The target is a pentapeptide repeat-containing protein.

Target sequence: MATRTFGHVTVTTPDLDEPGLYLSTVDTLDSPRGALQDFTFGDADLRALGLADTQLVTGRITGLRSKRVEFEALNLHGVEITGSDLGAVRWNESKLTRTLLRDCKLMGAALDGLVLDDVLFEGCKFDYATFEKVRATGPVAFAGCTFTEATFTDCDLSDVVFSECTFRLTEFGTGRYRDTDLRGNDLSTIRGVSNLSKIRIGHVQQSDIAQALVNELDMTLGDD

Starting minibinder sequence: MNKEEKKIKMKAARFLFQFFKEAKFDGISDESVKEKFRKNRKDLKISEELEEIIFNKVKPYLD

This is the structural model for those sequences.
Amino acid sequence: MATRTFGHVTVTTPDLDEPGLYLSTVDTLDSPRGALQDFTFGDADLRALGLADTQLVTGRITGLRSKRVEFEALNLHGVEITGSDLGAVRWNESKLTRTLLRDCKLMGAALDGLVLDDVLFEGCKFDYATFEKVRATGPVAFAGCTFTEATFTDCDLSDVVFSECTFRLTEFGTGRYRDTDLRGNDLSTIRGVSNLSKIRIGHVQQSDIAQALVNELDMTLGDD
Amino acid sequence: MNKEEKKIKMKAARFLFQFFKEAKFDGISDESVKEKFRKNRKDLKISEELEEIIFNKVKPYLD
Repeated sequence: MATRTFGHVTVTTPDLDEPGLYLSTVDTLDSPRGALQDFTFGDADLRALGLADTQLVTGRITGLRSKRVEFEALNLHGVEITGSDLGAVRWNESKLTRTLLRDCKLMGAALDGLVLDDVLFEGCKFDYATFEKVRATGPVAFAGCTFTEATFTDCDLSDVVFSECTFRLTEFGTGRYRDTDLRGNDLSTIRGVSNLSKIRIGHVQQSDIAQALVNELDMTLGDD
Repeated sequence: MNKEEKKIKMKAARFLFQFFKEAKFDGISDESVKEKFRKNRKDLKISEELEEIIFNKVKPYLD
């Protein structure tokens, strides 16, 4: 499958099973040349994984578990990451293109300065994560993801689709949200409603937005 | 919660997720993780009450 559609957004995902494509198993992602192409890497328990100024092109990463993870200027094109524990990762100044993250743990991640173009996050846990200066420059979807107490600050999430996501006490800070599609999600506990100009919601979600505003303004309700 | 208190809470949560992750690697009990978190409380500038609240919020996210 090379494409996935969520609402009005179609995301081009990695096509790593196409005929004629040959992926070579590697034992490390940290290449001296700063680049890997046509690779598979999996089922690794690492004490540390630090990738800086690195390009990963056309590859599959499965079951990565690292005690410490740090990515700086990590550029991904045509990469699939599945079943990996990236909790508390510091992920900075990176570009993801035609990339899929599926069933990954990203609890407490610090995501800063990411550029996303044709990216799908599916079944990922972003609870307590911070998204700072994350920009969608092409199709992006989050499907079945959780964002409990996560924060978005200075992001551009224009046209991004969030499908079947959990937003418990999630804060949408200053940023751009033109046509950000939040339809079908429970928005009743989010914070930062005043920043969500021009988003897409369904008619029934108006009550969620009202509840979120009441909570955020700390109103005193007086029903006897 | 004001902006400064929120930053402290998020920093503490990220720190605790890192500690739980390390504990899983090193086979360390949840109680030992809690003790390590307490030893770092001064650097995180959180109260004992907030420490316990954050710990209980984060713990269910571990396998």

Nothing here is measured in the laboratory: all structures and effects on binding are a model's predictions.

What does F25M do in the binder's first helix?

Prediction: Computed binding goes up. Phe25 rests against target Asp45, Leu46 and Lys67, while Met25 trades Leu46 for Arg65 and Ser66, perhaps because a flexible chain follows this surface better. Elsewhere, binder Tyr61 leaves target Thr148 for Met107. This design becomes the parent for further edits.

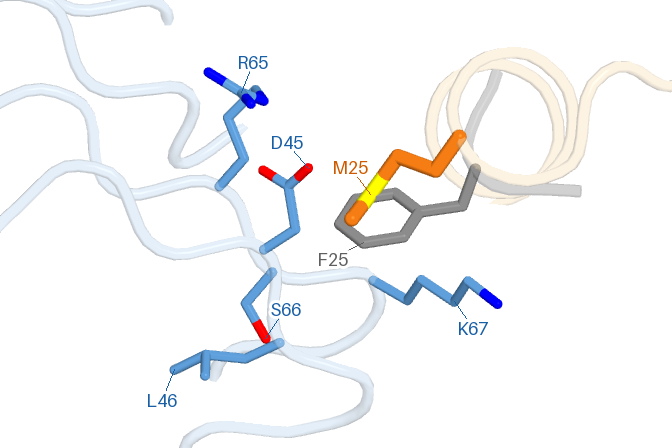
F25M beside target Asp45, Leu46 and Arg65 to Lys67, with the old side chain gray, the new one orange and target residues blue. Dashes in these pictures mark polar contacts in a single prediction; the text follows the consensus of the predictions, so the two can differ.

How does R14I, in the same helix, fare?

Prediction: It is predicted to be very damaging. Binder Arg14 lies against target Ala88 and Gly108, close to the like charge of Arg90. Isoleucine removes that charge, yet the model finds no reliable binding pose. A short, branched hydrophobe may suit this spot poorly.

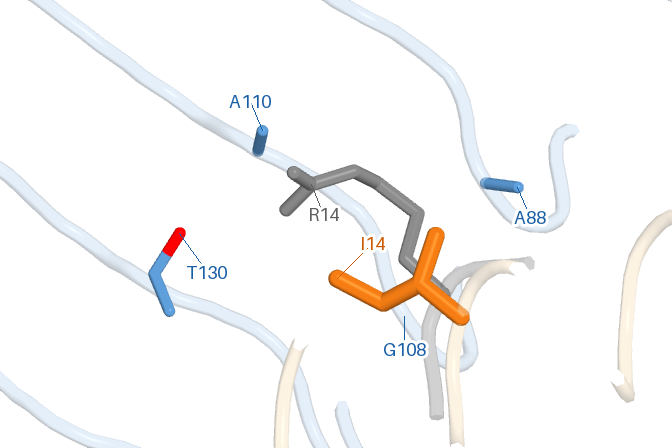
R14I with target Ala88, Gly108, Ala110 and Thr130.

What follows from K9Y, earlier in the first helix?

Prediction: The design is more likely to bind, by the model. Lys9 forms a salt bridge with target Glu149. Tyr9 both hydrogen-bonds to that loop residue and packs against it, so the ring's surface may outweigh the lost charge pair. The edit is kept.

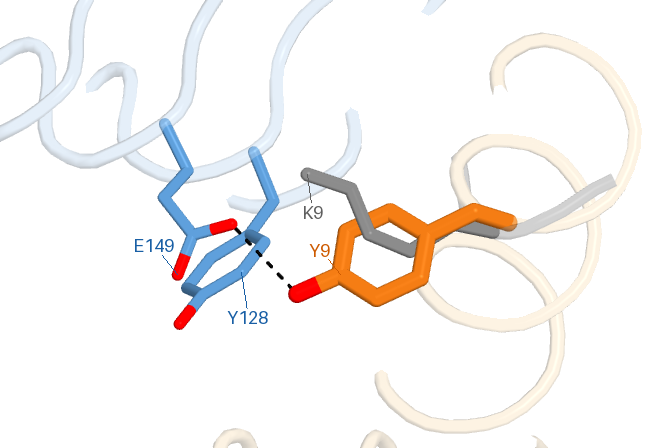
K9Y with target Tyr128 and Glu149.

What happens with M10W/R14Y/Y61S?

Prediction: Computed binding falls sharply, and the binder cannot be placed with confidence. In the parent, Met10 touches target Tyr128, Thr130 and Thr151; Arg14 covers target Ala88, Gly108 and Ala110; and Tyr61 meets target Met107, Lys125, Asp127 and Tyr128. Two new rings could crowd the interface while serine leaves a gap, but no single edit can be blamed.

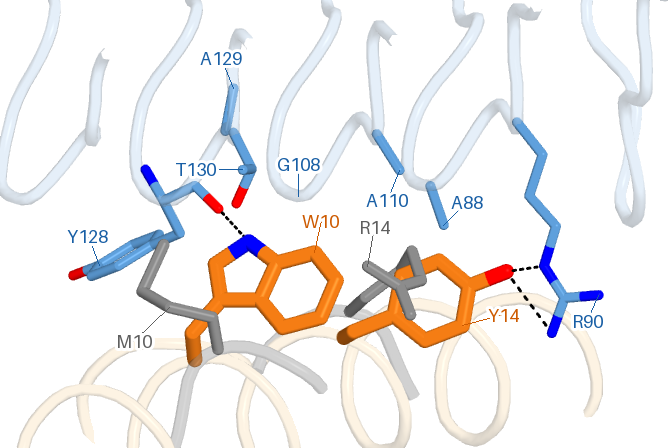
M10W/R14Y with target Ala88, Gly108, Tyr128 and Thr130.

And Y61R alone, in the third helix?

Prediction: This design is predicted to bind much more weakly. Arg61 makes a salt bridge with target Asp127 and touches Tyr128 and Thr148, but gives up Met107 and Lys125. Binder Tyr9 also reaches target Tyr128. These gains apparently cannot replace an aromatic ring lying across the loops.

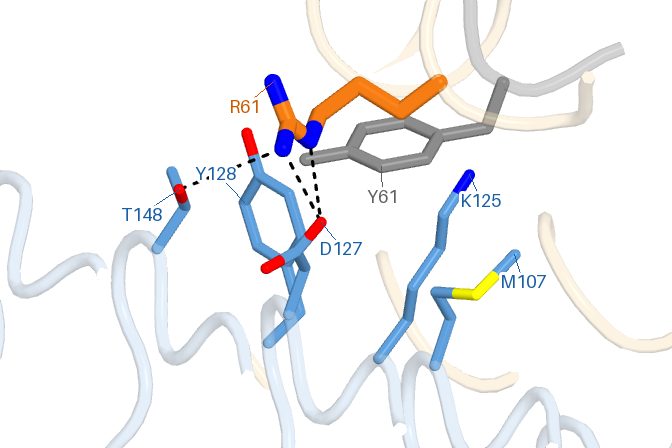
Y61R with target Met107, Lys125, Asp127, Tyr128 and Thr148.

What does reversing a charge with R14E do?

Prediction: It is predicted to be tolerated, with binding about unchanged. Glu14 pairs with target Arg90 but loses arginine's packing on target Ala88, Gly108 and Ala110. Binder Gln18 gains contact with target Arg68, while binder Lys11 comes near the like-charged Arg90. Gains and losses may cancel, and the parent keeps Arg14.

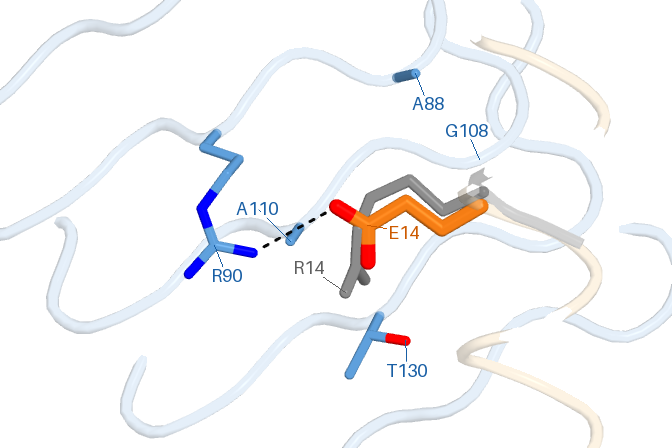
R14E with target Ala88, Arg90, Gly108 and Ala110.

How does R14Y/F17R/I54T compare with the parent?

Prediction: It is far less likely to bind, by the model, and has no dependable pose. The parent's Phe17 sits on target Met107, Gly108 and Tyr128, next to the patch under binder Arg14, while binder Ile54 has no consistent target contact. Putting a charge on that largely nonpolar surface could be costly, though the three effects cannot be separated.

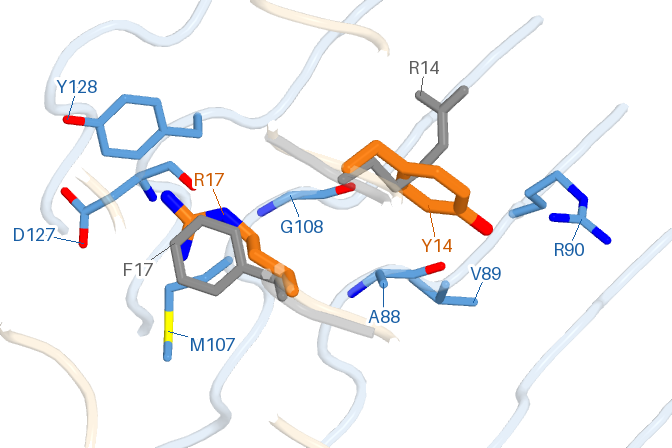
R14Y/F17R laid onto the earlier design's pose, with target Arg90, Met107, Gly108 and Tyr128.

What is the effect of M25R?

Prediction: Computed binding goes down. Met25 spans target Asp45, Arg65, Ser66 and Lys67, whereas Arg25 retains only Lys67. Lost packing and two neighboring positive charges probably outweigh a new salt bridge from binder Lys21 to target Asp85.

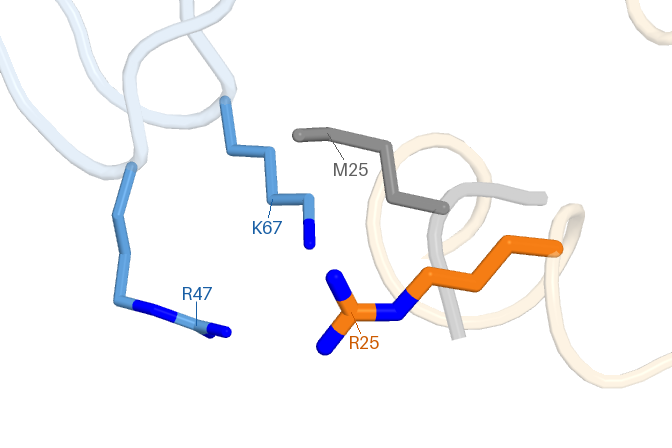
M25R with target Arg47 and Lys67, the old binder laid onto the new pose.

Where does R14D leave the design?

Prediction: The edit is predicted to be highly damaging. Arginine's contacts with target Ala88, Gly108 and Ala110 give way to an uncertain pose. Since glutamate is tolerated, negative charge alone is an unlikely cause. Aspartate, one carbon shorter, may lack the reach to pair with target Arg90.

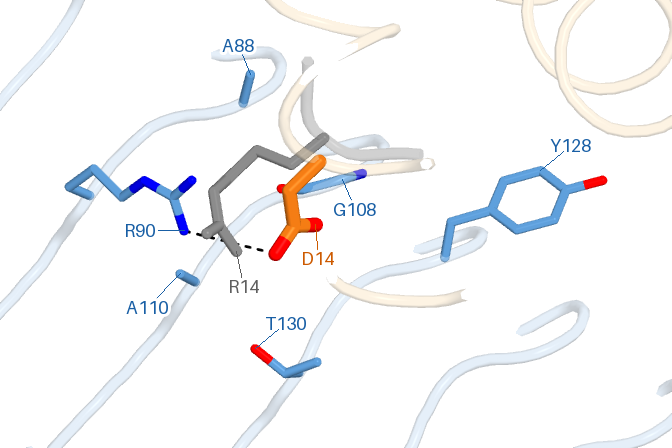
R14D with target Ala88, Arg90, Gly108 and Ala110.

What about K21L, in the first helix?

Prediction: Computed binding drops steeply, and no convincing complex emerges. Lys21 hydrogen-bonds to the backbone of target Ser66 and Gly87 and lies against Lys67 and Asp85. Leucine's side chain cannot donate hydrogen bonds, so the edit probably removes an anchor.

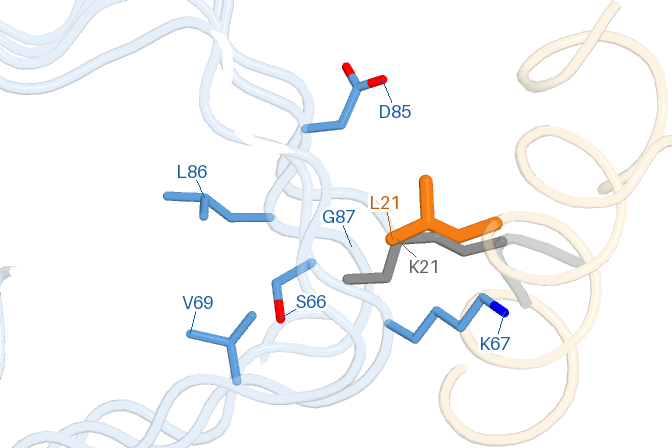
K21L with target Ser66, Lys67, Asp85 and Gly87.

How does the binder respond to Y9R?

Prediction: It is predicted to bind far more weakly. Tyr9 holds target Glu149 through packing and a hydrogen bond, but Arg9 only grazes it. An opposite charge seems a poor substitute for the ring's fit.

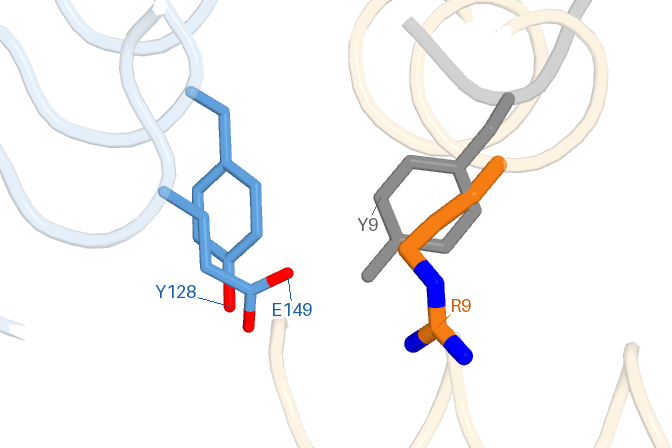
Y9R with target Tyr128 and Glu149.

What does K57E do in the third helix?

Prediction: Binding becomes much less likely, by the model. The salt bridge from Lys57 to target Glu149 turns into two nearby negative charges, which presumably repel. Binder Met10 also loses target Thr130, although binder Tyr9 gains target Tyr128.

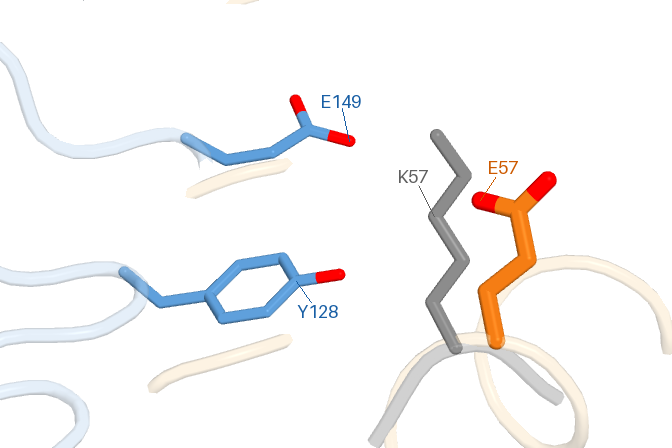
K57E with target Tyr128 and Glu149.

What comes of L62Y, at the end of that helix?

Prediction: It is predicted to be strongly advantageous. Leu62 has no lasting target contact and Tyr62 only brushes target Met107, so direct contacts do not explain the size of the gain. The effect may be indirect: binder Tyr61 gains a hydrogen bond to target Asp127, binder Lys57 settles against target Tyr128, and binder Lys24 is no longer near target Lys105. This design is the new parent.

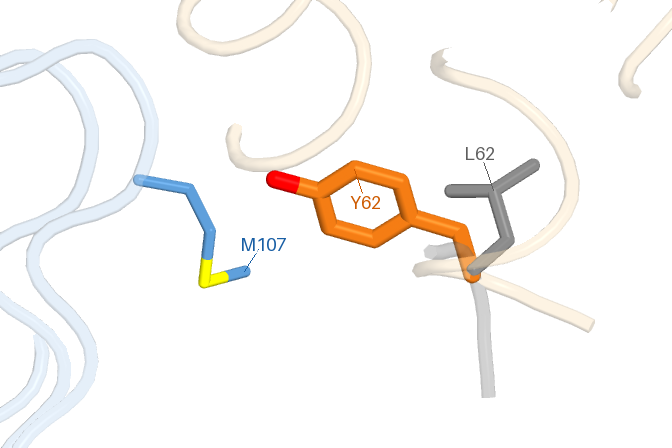
L62Y with target Met107.

How does K21Y fare?

Prediction: Computed binding goes down a long way. Tyr21 hydrogen-bonds to the backbone of target Arg65 and Ser66 but loses lysine's bond to target Gly87. Binder Met25 meanwhile loses its packing on Arg65 and Ser66. The ring may displace its neighbor while failing to bridge the backbone as lysine does.

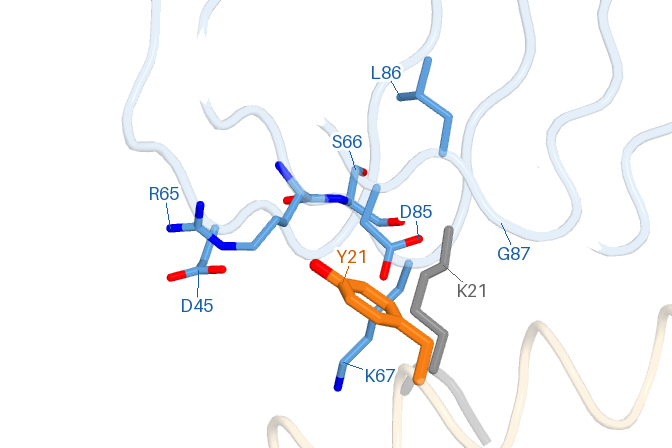
K21Y with target Arg65, Ser66, Lys67, Asp85 and Gly87.

What changes with Y61A?

Prediction: The design is predicted to bind much more weakly. Ala61 still touches target Tyr128, and its backbone hydrogen-bonds to target Lys125, but the ring's contacts with Met107 and Asp127 vanish. Binder Tyr62 moves against target Met107, while binder Glu22 and Lys57 lose target Arg68 and Tyr128, respectively. As with Y61R, the tyrosine appears hard to replace.

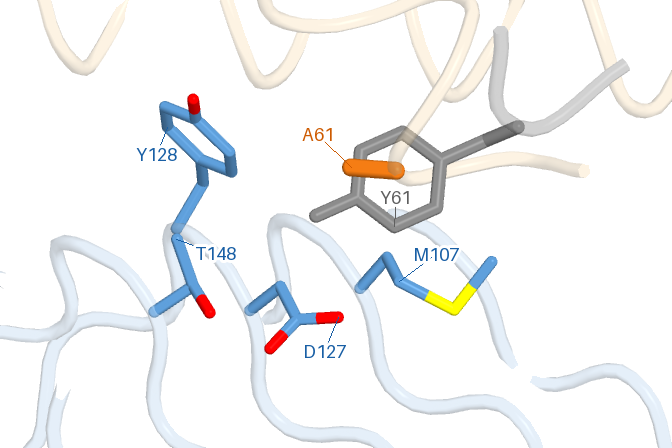
Y61A with target Met107, Asp127, Tyr128 and Thr148.

What happens with R14Q/F19L/Y62F?

Prediction: The design is predicted to bind more tightly. Gln14 keeps contact with target Gly108, sheds the positive charge near Arg90, and hydrogen-bonds to target Thr130 and the backbone of Ala109 and Tyr128. Binder Lys21 adds a salt bridge and a backbone hydrogen bond to target Asp85. Binder position 19 has no persistent target contact before or after, and Phe62 loses tyrosine's light touch on target Met107. Glutamine's bonds are a plausible cause, but its share is not isolated. All three edits are carried forward.

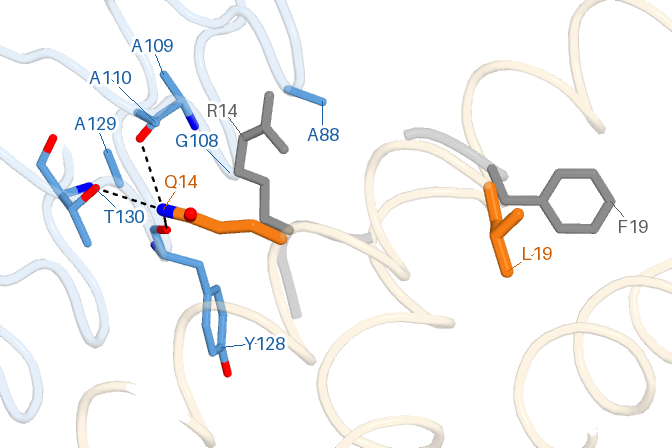
R14Q/F19L with target Gly108, Ala109, Tyr128 and Thr130.

What does E22K do in the first helix?

Prediction: Computed binding stays about level. Glu22 forms a salt bridge with target Arg68, whereas Lys22 leans on target Lys67. That bridge apparently contributes little, and the parent keeps Glu22.

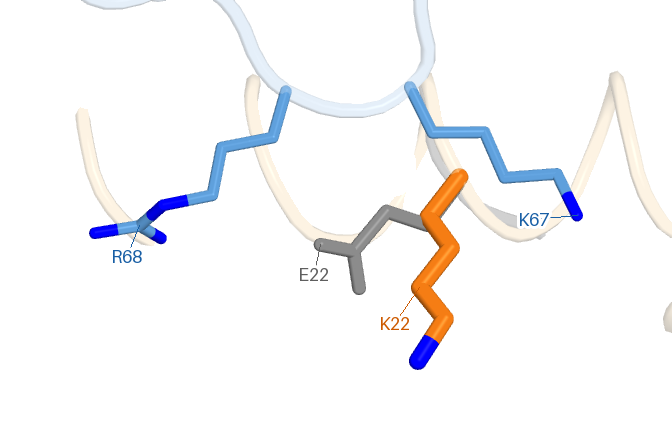
E22K with target Lys67 and Arg68.

The best design overall carries K9Y/R14Q/F19L/F25M/L62F. It is predicted to bind far more tightly than the start, with a confidently modelled interface.

Its sequence: MNKEEKKIYMKAAQFLFQLFKEAKMDGISDESVKEKFRKNRKDLKISEELEEIIFNKVKPYFD

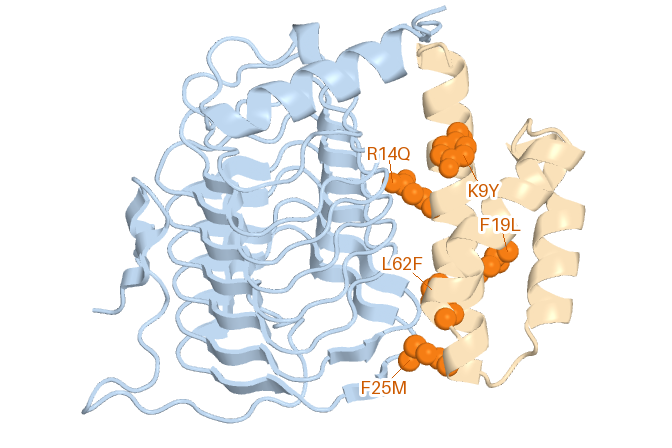
The whole final complex, with the target pale blue, the binder pale orange and side chains that differ from the start as orange spheres.

What does this target want from a binder?

The predictions favor an interface carried by the binder's first helix and supported by its third. On the first, they favor Tyr9 against target Glu149, Lys21 bonded to the target backbone at Ser66 and Gly87, and a flexible, uncharged Met25 along target Arg65 to Lys67. Position 14 seems to need a long polar side chain: arginine and glutamate fare alike, and glutamine features in the best design. Binder Met10 and Phe17 supply hydrophobic packing around target Tyr128, though neither is edited alone.

On the third helix, the predictions favor a positive Lys57 facing target Glu149 and the ring of Tyr61 across target Met107, Asp127 and Tyr128. An aromatic residue at binder position 62 also appears helpful, despite little direct contact. They argue against short or β-branched side chains at 14, leucine or tyrosine at 21, arginine at 9 or 25, a negative charge at 57, and removing the ring at 61.